# Mutating a nanobody against a glyoxalase-like protein

The target is a glyoxalase-like domain-containing protein from a Gemmatimonadota bacterium. The nanobody, or binder, meets it at a site made mostly of loops, where charged and nonpolar side chains lie close together.

Target sequence: MDHLVFAAPDLDEGVRHIETHLGIATSPGGRHAGYGTKNRLVGLGPKSYMEVVGVDLDQPEPSRARWFGLDTLNAPRLVTWCVAVSDLNDLIVRAKLVGLDLGESKKGSRRREGGALLEWQMTDPWAERAGGIIPFFIDWGDTDHPGISLPCFSSFRGIRAEHPDPDRVKQWCMALELDIEVSRGDHARLVATLQTPNGLVEIS

Starting binder sequence: QLQLVESGGGLVQAGGSMRLSCAASRNVRIISAGWHRQAPGKQRELVAKIMPDVTLYADSVKGRFTISRDNTKNTVYLQMNSLKVEDTAVYYCAALIRGSREIYWGQGTQVTVSS

Predicted starting complex, target first:
């Protein structure tokens, strides 16, 4: 697990919720230029974090709907997650062989507070991924992982999912070697468990 | 072809009020929408945005402007109160329509606030 994506269209509201629920202060994140989003971060270890992502009012409206469904969310929630891999193209090919189209790889970037540019390669974040239960995948290349510089008062303990068609989603998870239990539910739903200053906390 | 059409602009005295409307040219479901403005020589800025559960406002207009929508009319509104000369700009509507990944833009409507 590389990072969790908690989406909150009103970033300040989402940040207040996460800080209260976990008993922590979030760290500065950055802005995703051209994507109309910004975030704050929660360290979960040197190679792991959670982002709280929201609409960036200081950017022009992007030409397409914001990633993570930010323009269409009914409420703040854990919308997806991300897994690091060493070879994105191999992963994309393997997914397609089992009927999962992750799209073409994309470059991502974020300008940190202080001006430094982070860059990475990722699978297409707009690809259909069982409502976000299948993660998007990332290759940091030579970029230092964001978690290295984050205060760490919380840790990731596990992730589970609910889906209307759990057997198909389980098959994709197994093929992609993902450590996630999938059960039946009326809607696609992710639940992460974190160890925090407030004890064990579920995020969904 | 879908078009967004803004209306309601014009000349208004400082301290006055004005309501802008943005209507889709055909029957569509607007999922989210926003109002942007561009003053002469300035960059376009997001003024207000409405999403299914949230409204957001630029700091410069909080407490004075209210975004709303009427789903039965496929129309989005911007109520502007306590208008100031610095609110003078071309106002543009932007919307996300159900079934589309693209953001659609209107042609703009001029708002001029006189002292």
């Amino acid at each position: 697990m590389d990072h969790l994506v908690f989406a909150a269209p009103d970033l300040d509201e989402g940040v207040r919720h996460i800080e209260t629920h976990l008993g922590i202060a979030t760290s500065p994140g950055g802005r995703h230029a051209g994507y109309g989003t910004k975030n704050r971060l929660v360290g979960l270890g040197p190679k792991s974090y959670m982002e709280v992502v929201g609409v960036d009012l200081d950017q022009p409206e992007p030409s397409r709907a914001r990633w993570f469904g930010l323009d269409t969310l009914n409420a703040p929630r854990l919308v997806t997650w991300c897994v690091a891999v060493s070879d994105l193209n191999d992963l994309i090919v393997r997914a397609k062989l089992v009927g999962l189209d992750l799209g073409e790889s994309k470059k991502g970037s974020r300008r940190r507070e202080g001006g430094a540019l982070l860059e990475w390669q990722m699978t297409d974040p707009w690809a259909e991924r069982a409502g976000g239960i299948i993660p998007f995948f990332i290759d940091w290349g030579d970029t230092d992982h964001p978690g290295i510089s984050l205060p760490c008062f919380s840790s990731f303990r596990g992730i589970r999912a609910e889906h209307p068609d759990p057997d198909r989603v389980k098959q994709w998870c197994m093929a992609l070697e993902l450590d996630i239990e999938v059960s039946r539910g009326d809607h696609a739903r992710l639940v992460a468990t974190l160890q925090t200053p407030n004890g064990l906390v579920e995020i969904s | 072809q879908l078009q967004l059409v803004e209306s309601g602009g014009g000349l208004v005295q400082a301290g006055g009020s004005m309501r802008l409307s943005c209507a889709a040219s055909r029957n569509v479901r607007i999922i989210s929408a926003g109002w942007h403005r561009q003053a002469p020589g300035k960059q376009r800025e997001l003024v207000a945005k409405i999403m299914p559960d949230v409204t957001l406002y630029a700091d410069s207009v909080k407490g004075r402007f209210t975004i709303s929508r009427d789903n039965t009319k496929n129309t989005v509104y911007l109520q502007m109160n306590s208008l100031k000369v610095e609110d003078t700009a071309v106002y543009y509507c932007a919307a996300l329509i159900r079934g589309s990944r693209e953001i659609y833009w209107g042609q703009g409507t001029q708002v001029t606030v006189s002292s």

All structures and binding effects described here are predicted by computation, and none is measured.

In the starting design, the binder's CDR1 loop rests on target D71 and T72. CDR2 reaches target P9, D10, V55, L57 and D71 to N74, while CDR3 runs along target S63 to A65. Mutations are always in the binder. Each variant is built on and compared with the running best, which begins as the starting design.

## S to H at position 32, A to K at position 94

What happens when small residues in CDR1 and CDR3 are enlarged?

Result: The variant is predicted to bind far more weakly. Binder S32 sits against target D71, while binder A94 has no stable target contact. The variant cannot be placed reliably on the target, so crowding by histidine or a poorly accommodated lysine charge are only possibilities.

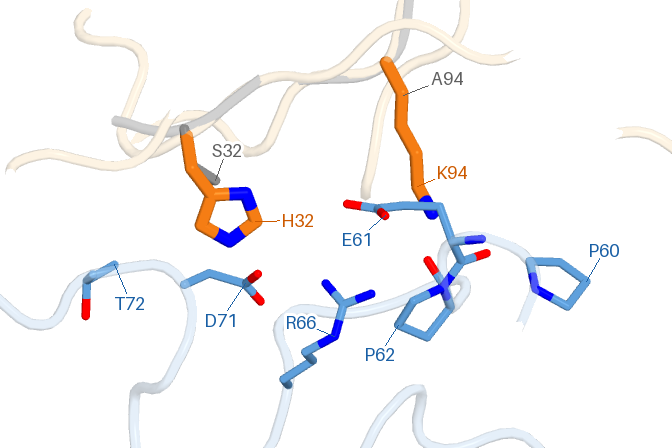
S to H at position 32 and A to K at position 94 are laid onto the earlier pose, with old side chains gray, new ones orange and target residues, including E61, R66 and D71, blue. Here and below, any dashes link polar atoms that lie close in one sampled model; only those that persist from model to model count as bonds in the text.

## M to H at position 51, V to R at position 54

How does CDR2 respond when two nonpolar residues become polar?

Result: The pair is predicted to be deleterious. Binder M51 packs against target P9, V55 and D71. Histidine leaves the first two and hydrogen bonds to the backbone of target D71 and L73. Arginine, replacing a valine with little contact, forms a salt bridge with target E13, but binder K49 loses its bridge to target E61. The new polar bonds apparently do not repay what is lost.

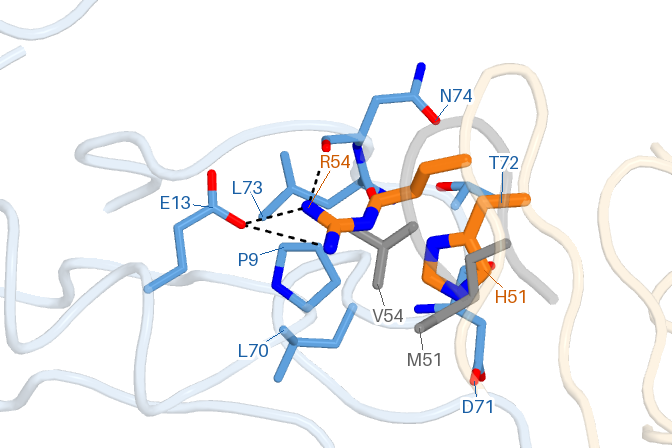
M to H at position 51 and V to R at position 54 appear with target P9, E13, D71, L73 and N74.

## A to V at position 58

Does a slightly larger side chain matter at the edge of the interface?

Result: This variant is predicted to bind far more tightly and becomes the running best. Alanine and valine both only graze target L57, although binder D53 gains packing against target A75. These contacts do not explain so large an effect; valine may help settle the shape of CDR2.

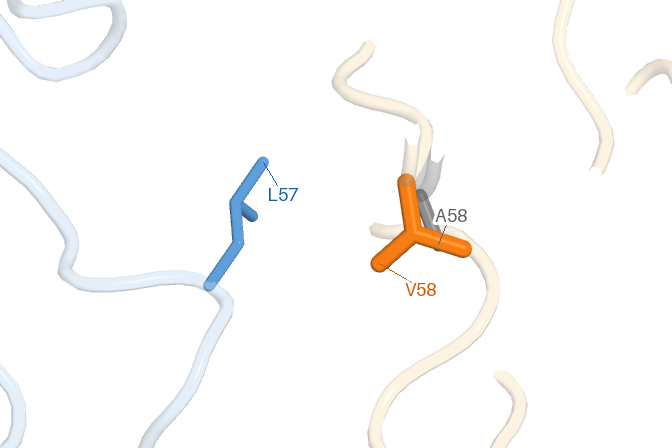
A to V at position 58 is shown beside target L57.

## Y to F at position 57, V to W at position 58

What if position 58 takes a bulky ring while its neighbor loses a hydroxyl?

Result: Much weaker binding is predicted. Binder position 57 stays in faint contact with target L57, while tryptophan packs against target L57 and D58. Added contact is thus no guarantee of improvement. The ring may fit awkwardly, or the tyrosine hydroxyl may matter within the binder.

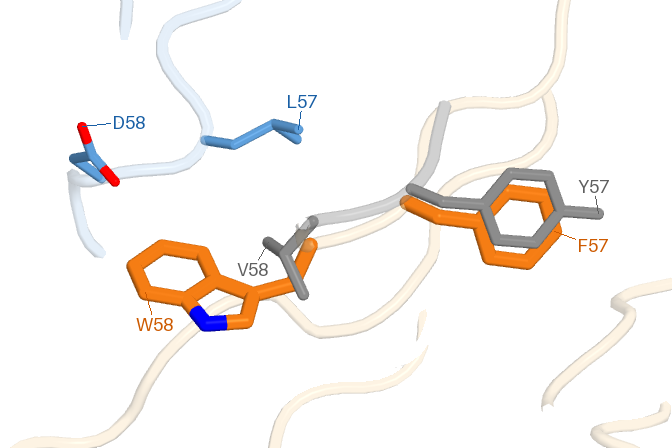
Y to F at position 57 and V to W at position 58 are drawn with target L57 and D58.

## L to N at position 96, I to V at position 103

How does the binder fare with less nonpolar surface in CDR3?

Result: These mutations are predicted to be strongly deleterious. Binder L96 rests on target A65, whereas asparagine lies against target D71. Valine keeps isoleucine's packing on target S63 and R64 but lacks its backbone hydrogen bond to target S63. Either mutation could loosen the fit of CDR3.

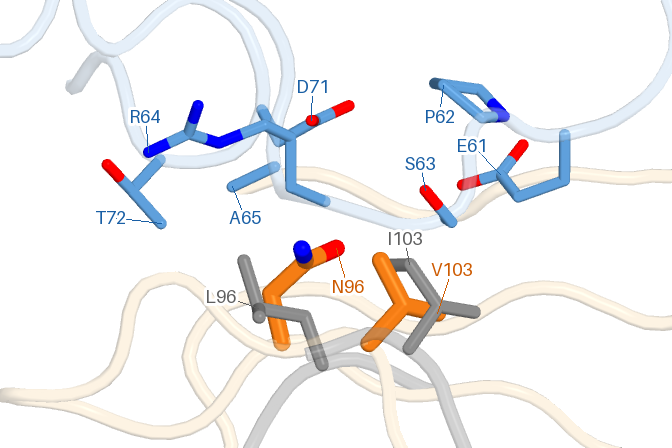
L to N at position 96 and I to V at position 103 appear with target S63, R64, A65 and D71.

## M to W at position 51, R to Q at position 101

What comes of a large aromatic in CDR2 and one less charge in CDR3?

Result: The variant is predicted to bind much more weakly. In the running best, binder M51 fits among target P9, V55 and D71, and binder R101 shares a backbone hydrogen bond with target A65. No dependable pose emerges for the variant. Tryptophan may be too bulky, but its effect cannot be separated from glutamine's.

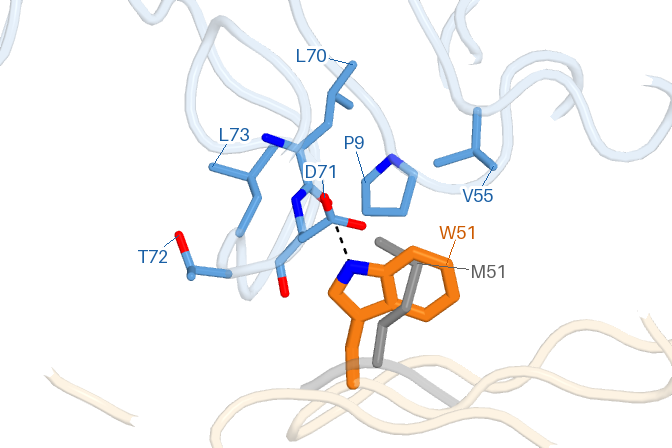
M to W at position 51 is shown with target P9, V55 and D71.

## S to D at position 32, R to K at position 101

What does an acid in CDR1 do alongside a different base in CDR3?

Result: The combination is predicted to be highly deleterious. Its placement is uncertain, leaving only the old contacts as a guide. Aspartate would put a negative charge near target D71, and lysine would keep a positive one near target R64, so repulsion is a plausible cause.

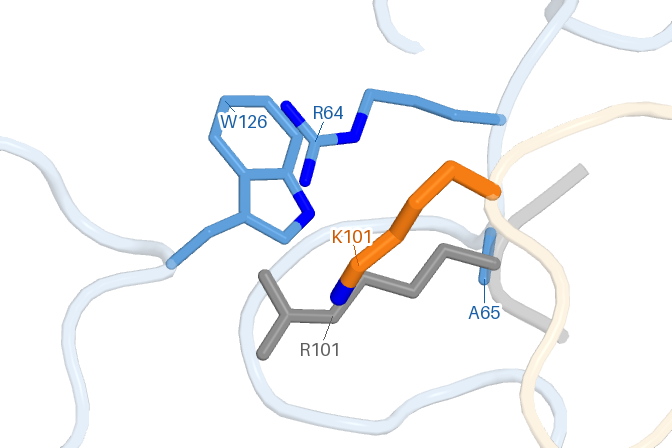
R to K at position 101 is laid onto the earlier pose near target R64, A65 and W126.

## V to L at position 58, L to M at position 96

Do two swaps among nonpolar side chains make a difference?

Result: Binding is predicted to be far weaker. Binder V58 skims target L57 and binder L96 packs against target A65, but their replacements cannot be located with confidence. Since both remain nonpolar, shape probably matters at one or both positions.

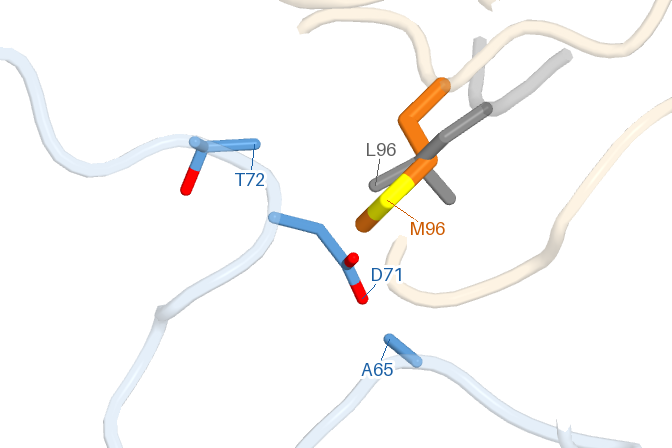
L to M at position 96 appears with target A65, D71 and T72.

## R to D at position 101

What is the effect of reversing one charge in CDR3?

Result: The mutation is predicted to be neutral and is not carried forward. Arginine holds a like charge near target R64; aspartate forms a salt bridge there and keeps the backbone hydrogen bond to target A65. The cost of drawing charged groups out of water may offset the attraction.

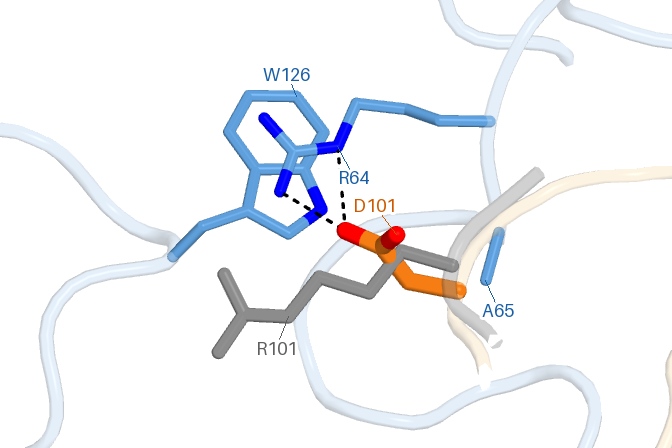
R to D at position 101 is drawn with target R64, A65 and W126.

## V to Y at position 58, L to I at position 96

How does an aromatic in CDR2 combine with a shifted side-chain branch in CDR3?

Result: The variant is predicted to bind far more weakly. Tyrosine only brushes target L57 and D58, while isoleucine keeps leucine's contact with target A65 and adds target D71. Packing also grows elsewhere, so the contacts do not account for the loss.

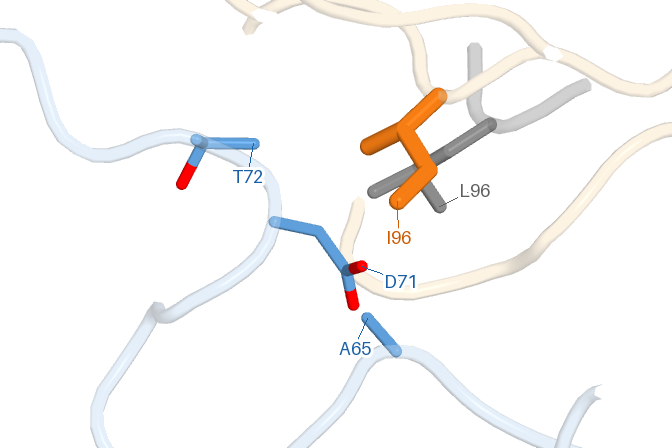
L to I at position 96 is shown with target A65, D71 and T72.

## R to D at positions 98 and 101

What if two CDR3 arginines become aspartates together?

Result: The pair is predicted to be beneficial and joins V58 in the running best. Binder D101 again bridges to target R64, while position 98 makes no lasting target contact before or after. Because D101 alone is predicted to be neutral, the gain appears to need binder D98, perhaps through longer-range electrostatics or loop shape.

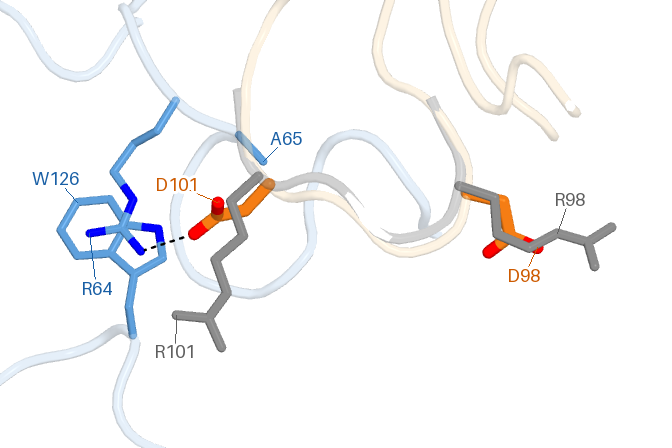
R to D at positions 98 and 101 appears with target R64, A65 and W126.

## M to K at position 51

What happens when methionine gives way to a charged chain of similar length?

Result: This single mutation is predicted to be strongly deleterious. Methionine packs against target P9, V55 and D71, and the lysine variant has no trustworthy pose. Even with an acid nearby, the proline and valine probably make a poor setting for a charge.

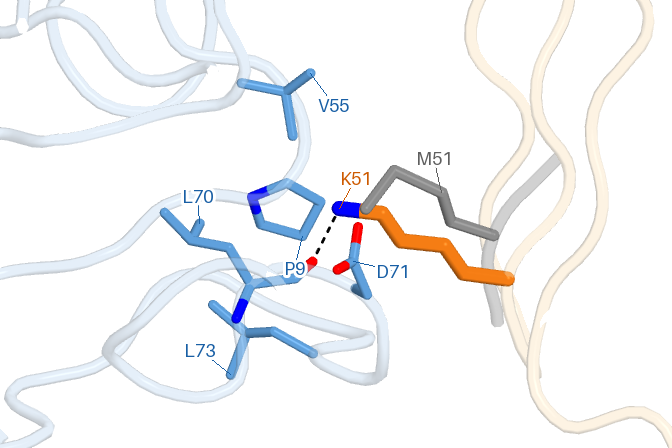
M to K at position 51 is drawn with target P9, V55 and D71.

## Y to K at position 57, I to V at position 103

How do a new charge in CDR2 and a shorter side chain in CDR3 fare?

Result: The variant is predicted to bind more weakly. Lysine, like tyrosine, hardly reaches target L57. Valine retains packing on target S63 and R64, and here gains a backbone hydrogen bond to target S63. The contacts offer no clear reason for the decline.

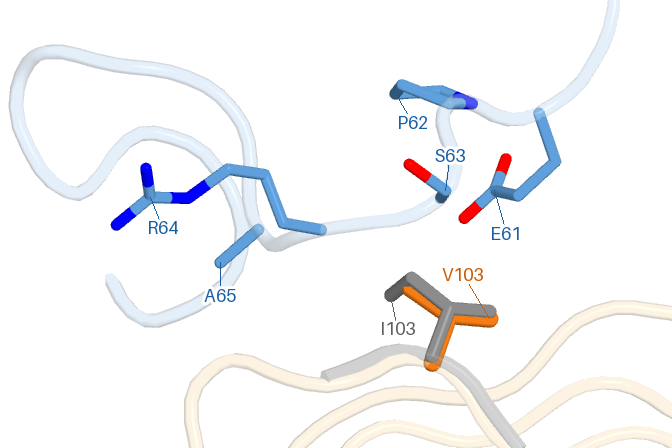
I to V at position 103 is shown along target E61 to A65.

## S to I at position 32, V to M at position 54

What do larger nonpolar residues do at two lightly engaged positions?

Result: Far weaker binding is predicted. In the running best, binder S32 just reaches target D71, and binder V54 grazes target P9 and D10. The new contacts cannot be assigned reliably. Every variant replacing S32 fares badly, suggesting a need for a small, uncharged residue, though each carries a second mutation.

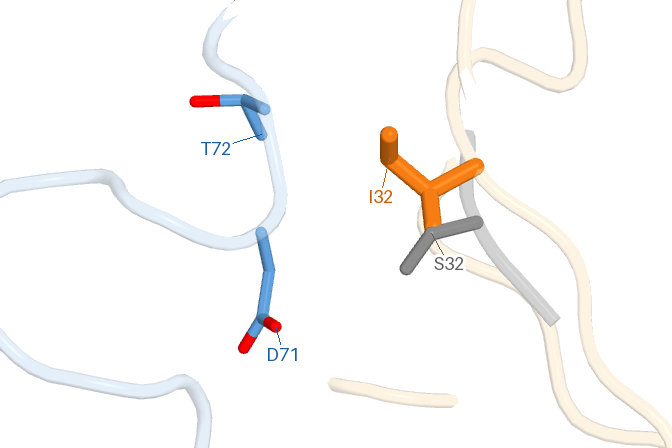
S to I at position 32 appears beside target D71 and T72.

## I to T at position 31, P to L at position 52

What follows from changing both residues that rest on target T72?

Result: The pair is predicted to be highly deleterious. Threonine makes only glancing contact where isoleucine packs. Leucine keeps target T72 but trades target L73 for N74, which binder D53 no longer packs against. Reduced nonpolar contact or the loss of proline's rigidity could be responsible.

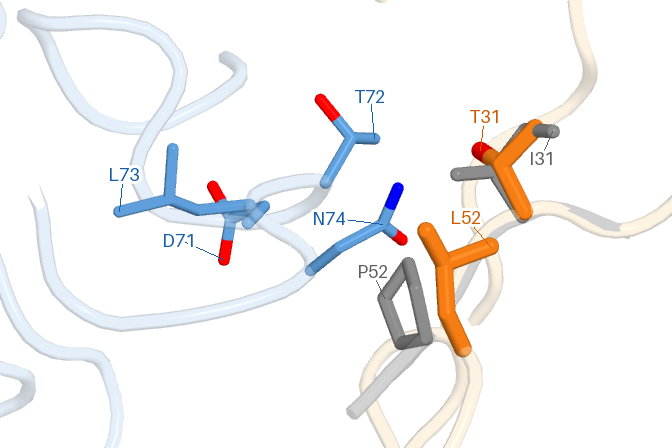
I to T at position 31 and P to L at position 52 are drawn with target D71 to N74.

## D to F at position 53, I to W at position 103

How does the interface respond to new aromatic rings in CDR2 and CDR3?

Result: The variant is predicted to bind more tightly, and both mutations enter the running best. Aspartate contacts target N74 and A75; phenylalanine also covers the nonpolar target P9, L73 and P76. Tryptophan keeps target R64 and exchanges target S63 for E61 and D71. Broader packing probably helps, though neither ring can be credited separately.

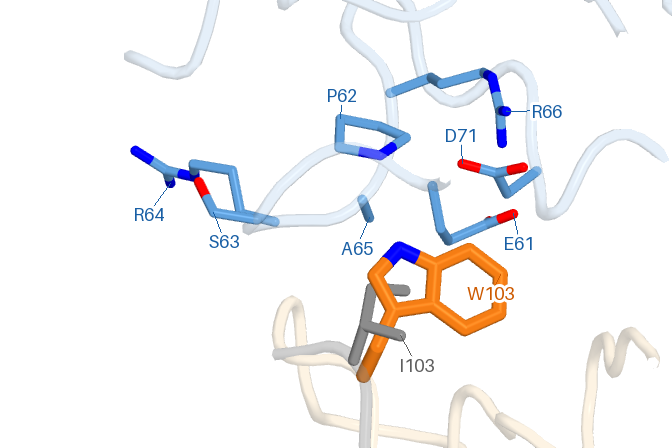
I to W at position 103 is shown with target E61, S63, R64 and D71.

## P to G at position 52

What happens when a rigid CDR2 residue becomes a flexible one?

Result: The mutation is predicted to be strongly deleterious. Proline packs against target T72, L73 and N74, whereas glycine merely brushes target D71 and N74. Binder F53 also loses its packing on target A75 and P76, suggesting that proline both supplies contact and positions its neighbor.

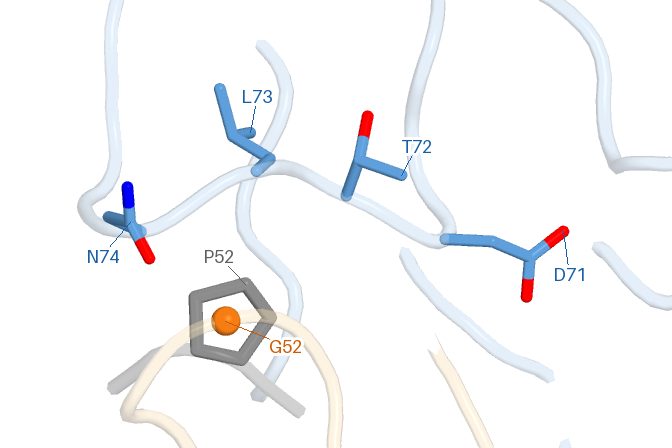
P to G at position 52 appears with target D71 to N74.

## The overall best design

The best design carries D to F at position 53, A to V at position 58, R to D at positions 98 and 101, and I to W at position 103. It is predicted to bind far more tightly than the start, with a confidently modelled interface.

Final binder sequence: QLQLVESGGGLVQAGGSMRLSCAASRNVRIISAGWHRQAPGKQRELVAKIMPFVTLYVDSVKGRFTISRDNTKNTVYLQMNSLKVEDTAVYYCAALIDGSDEWYWGQGTQVTVSS

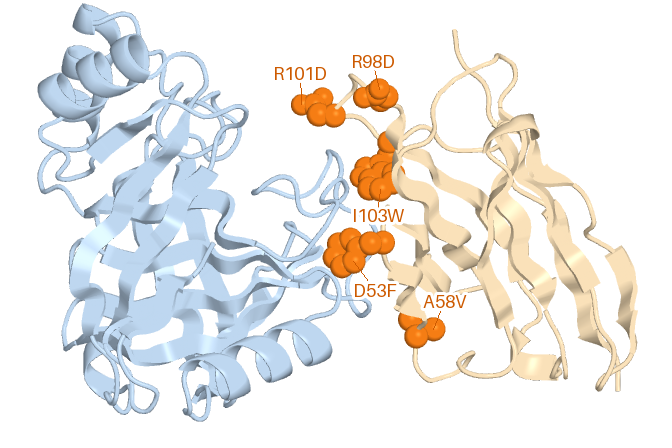
The final complex shows the target in pale blue and the binder in pale orange, with side chains that differ from the start as orange spheres.

## What this target wants from a binder

The predictions favor a nonpolar CDR2 surface: binder M51 against target P9 and V55, a rigid P52 against target T72 to N74, and an aromatic F53 reaching target P9 and L73 to P76. Valine is favored at binder position 58 despite its slight contact.

In CDR3, they favor binder L96 on target A65, tryptophan at position 103 when paired with F53, and aspartates at positions 98 and 101 together. In CDR1, the best design keeps I31 on target T72 and a small S32 that hydrogen bonds to the backbone of target D71.

Several supporting contacts are untested by mutation. Binder K49 forms salt bridges with target E61 and D71, binder H36 and W105 rest on target E61, and binder L46 and L56 meet target L57.

The clearest things to avoid are lysine at binder position 51 and glycine at 52. Replacing binder S32 or L96, or going larger than valine at 58, also looks unfavorable, though only paired mutations support this. Extra packing or a new salt bridge does not by itself ensure tighter predicted binding.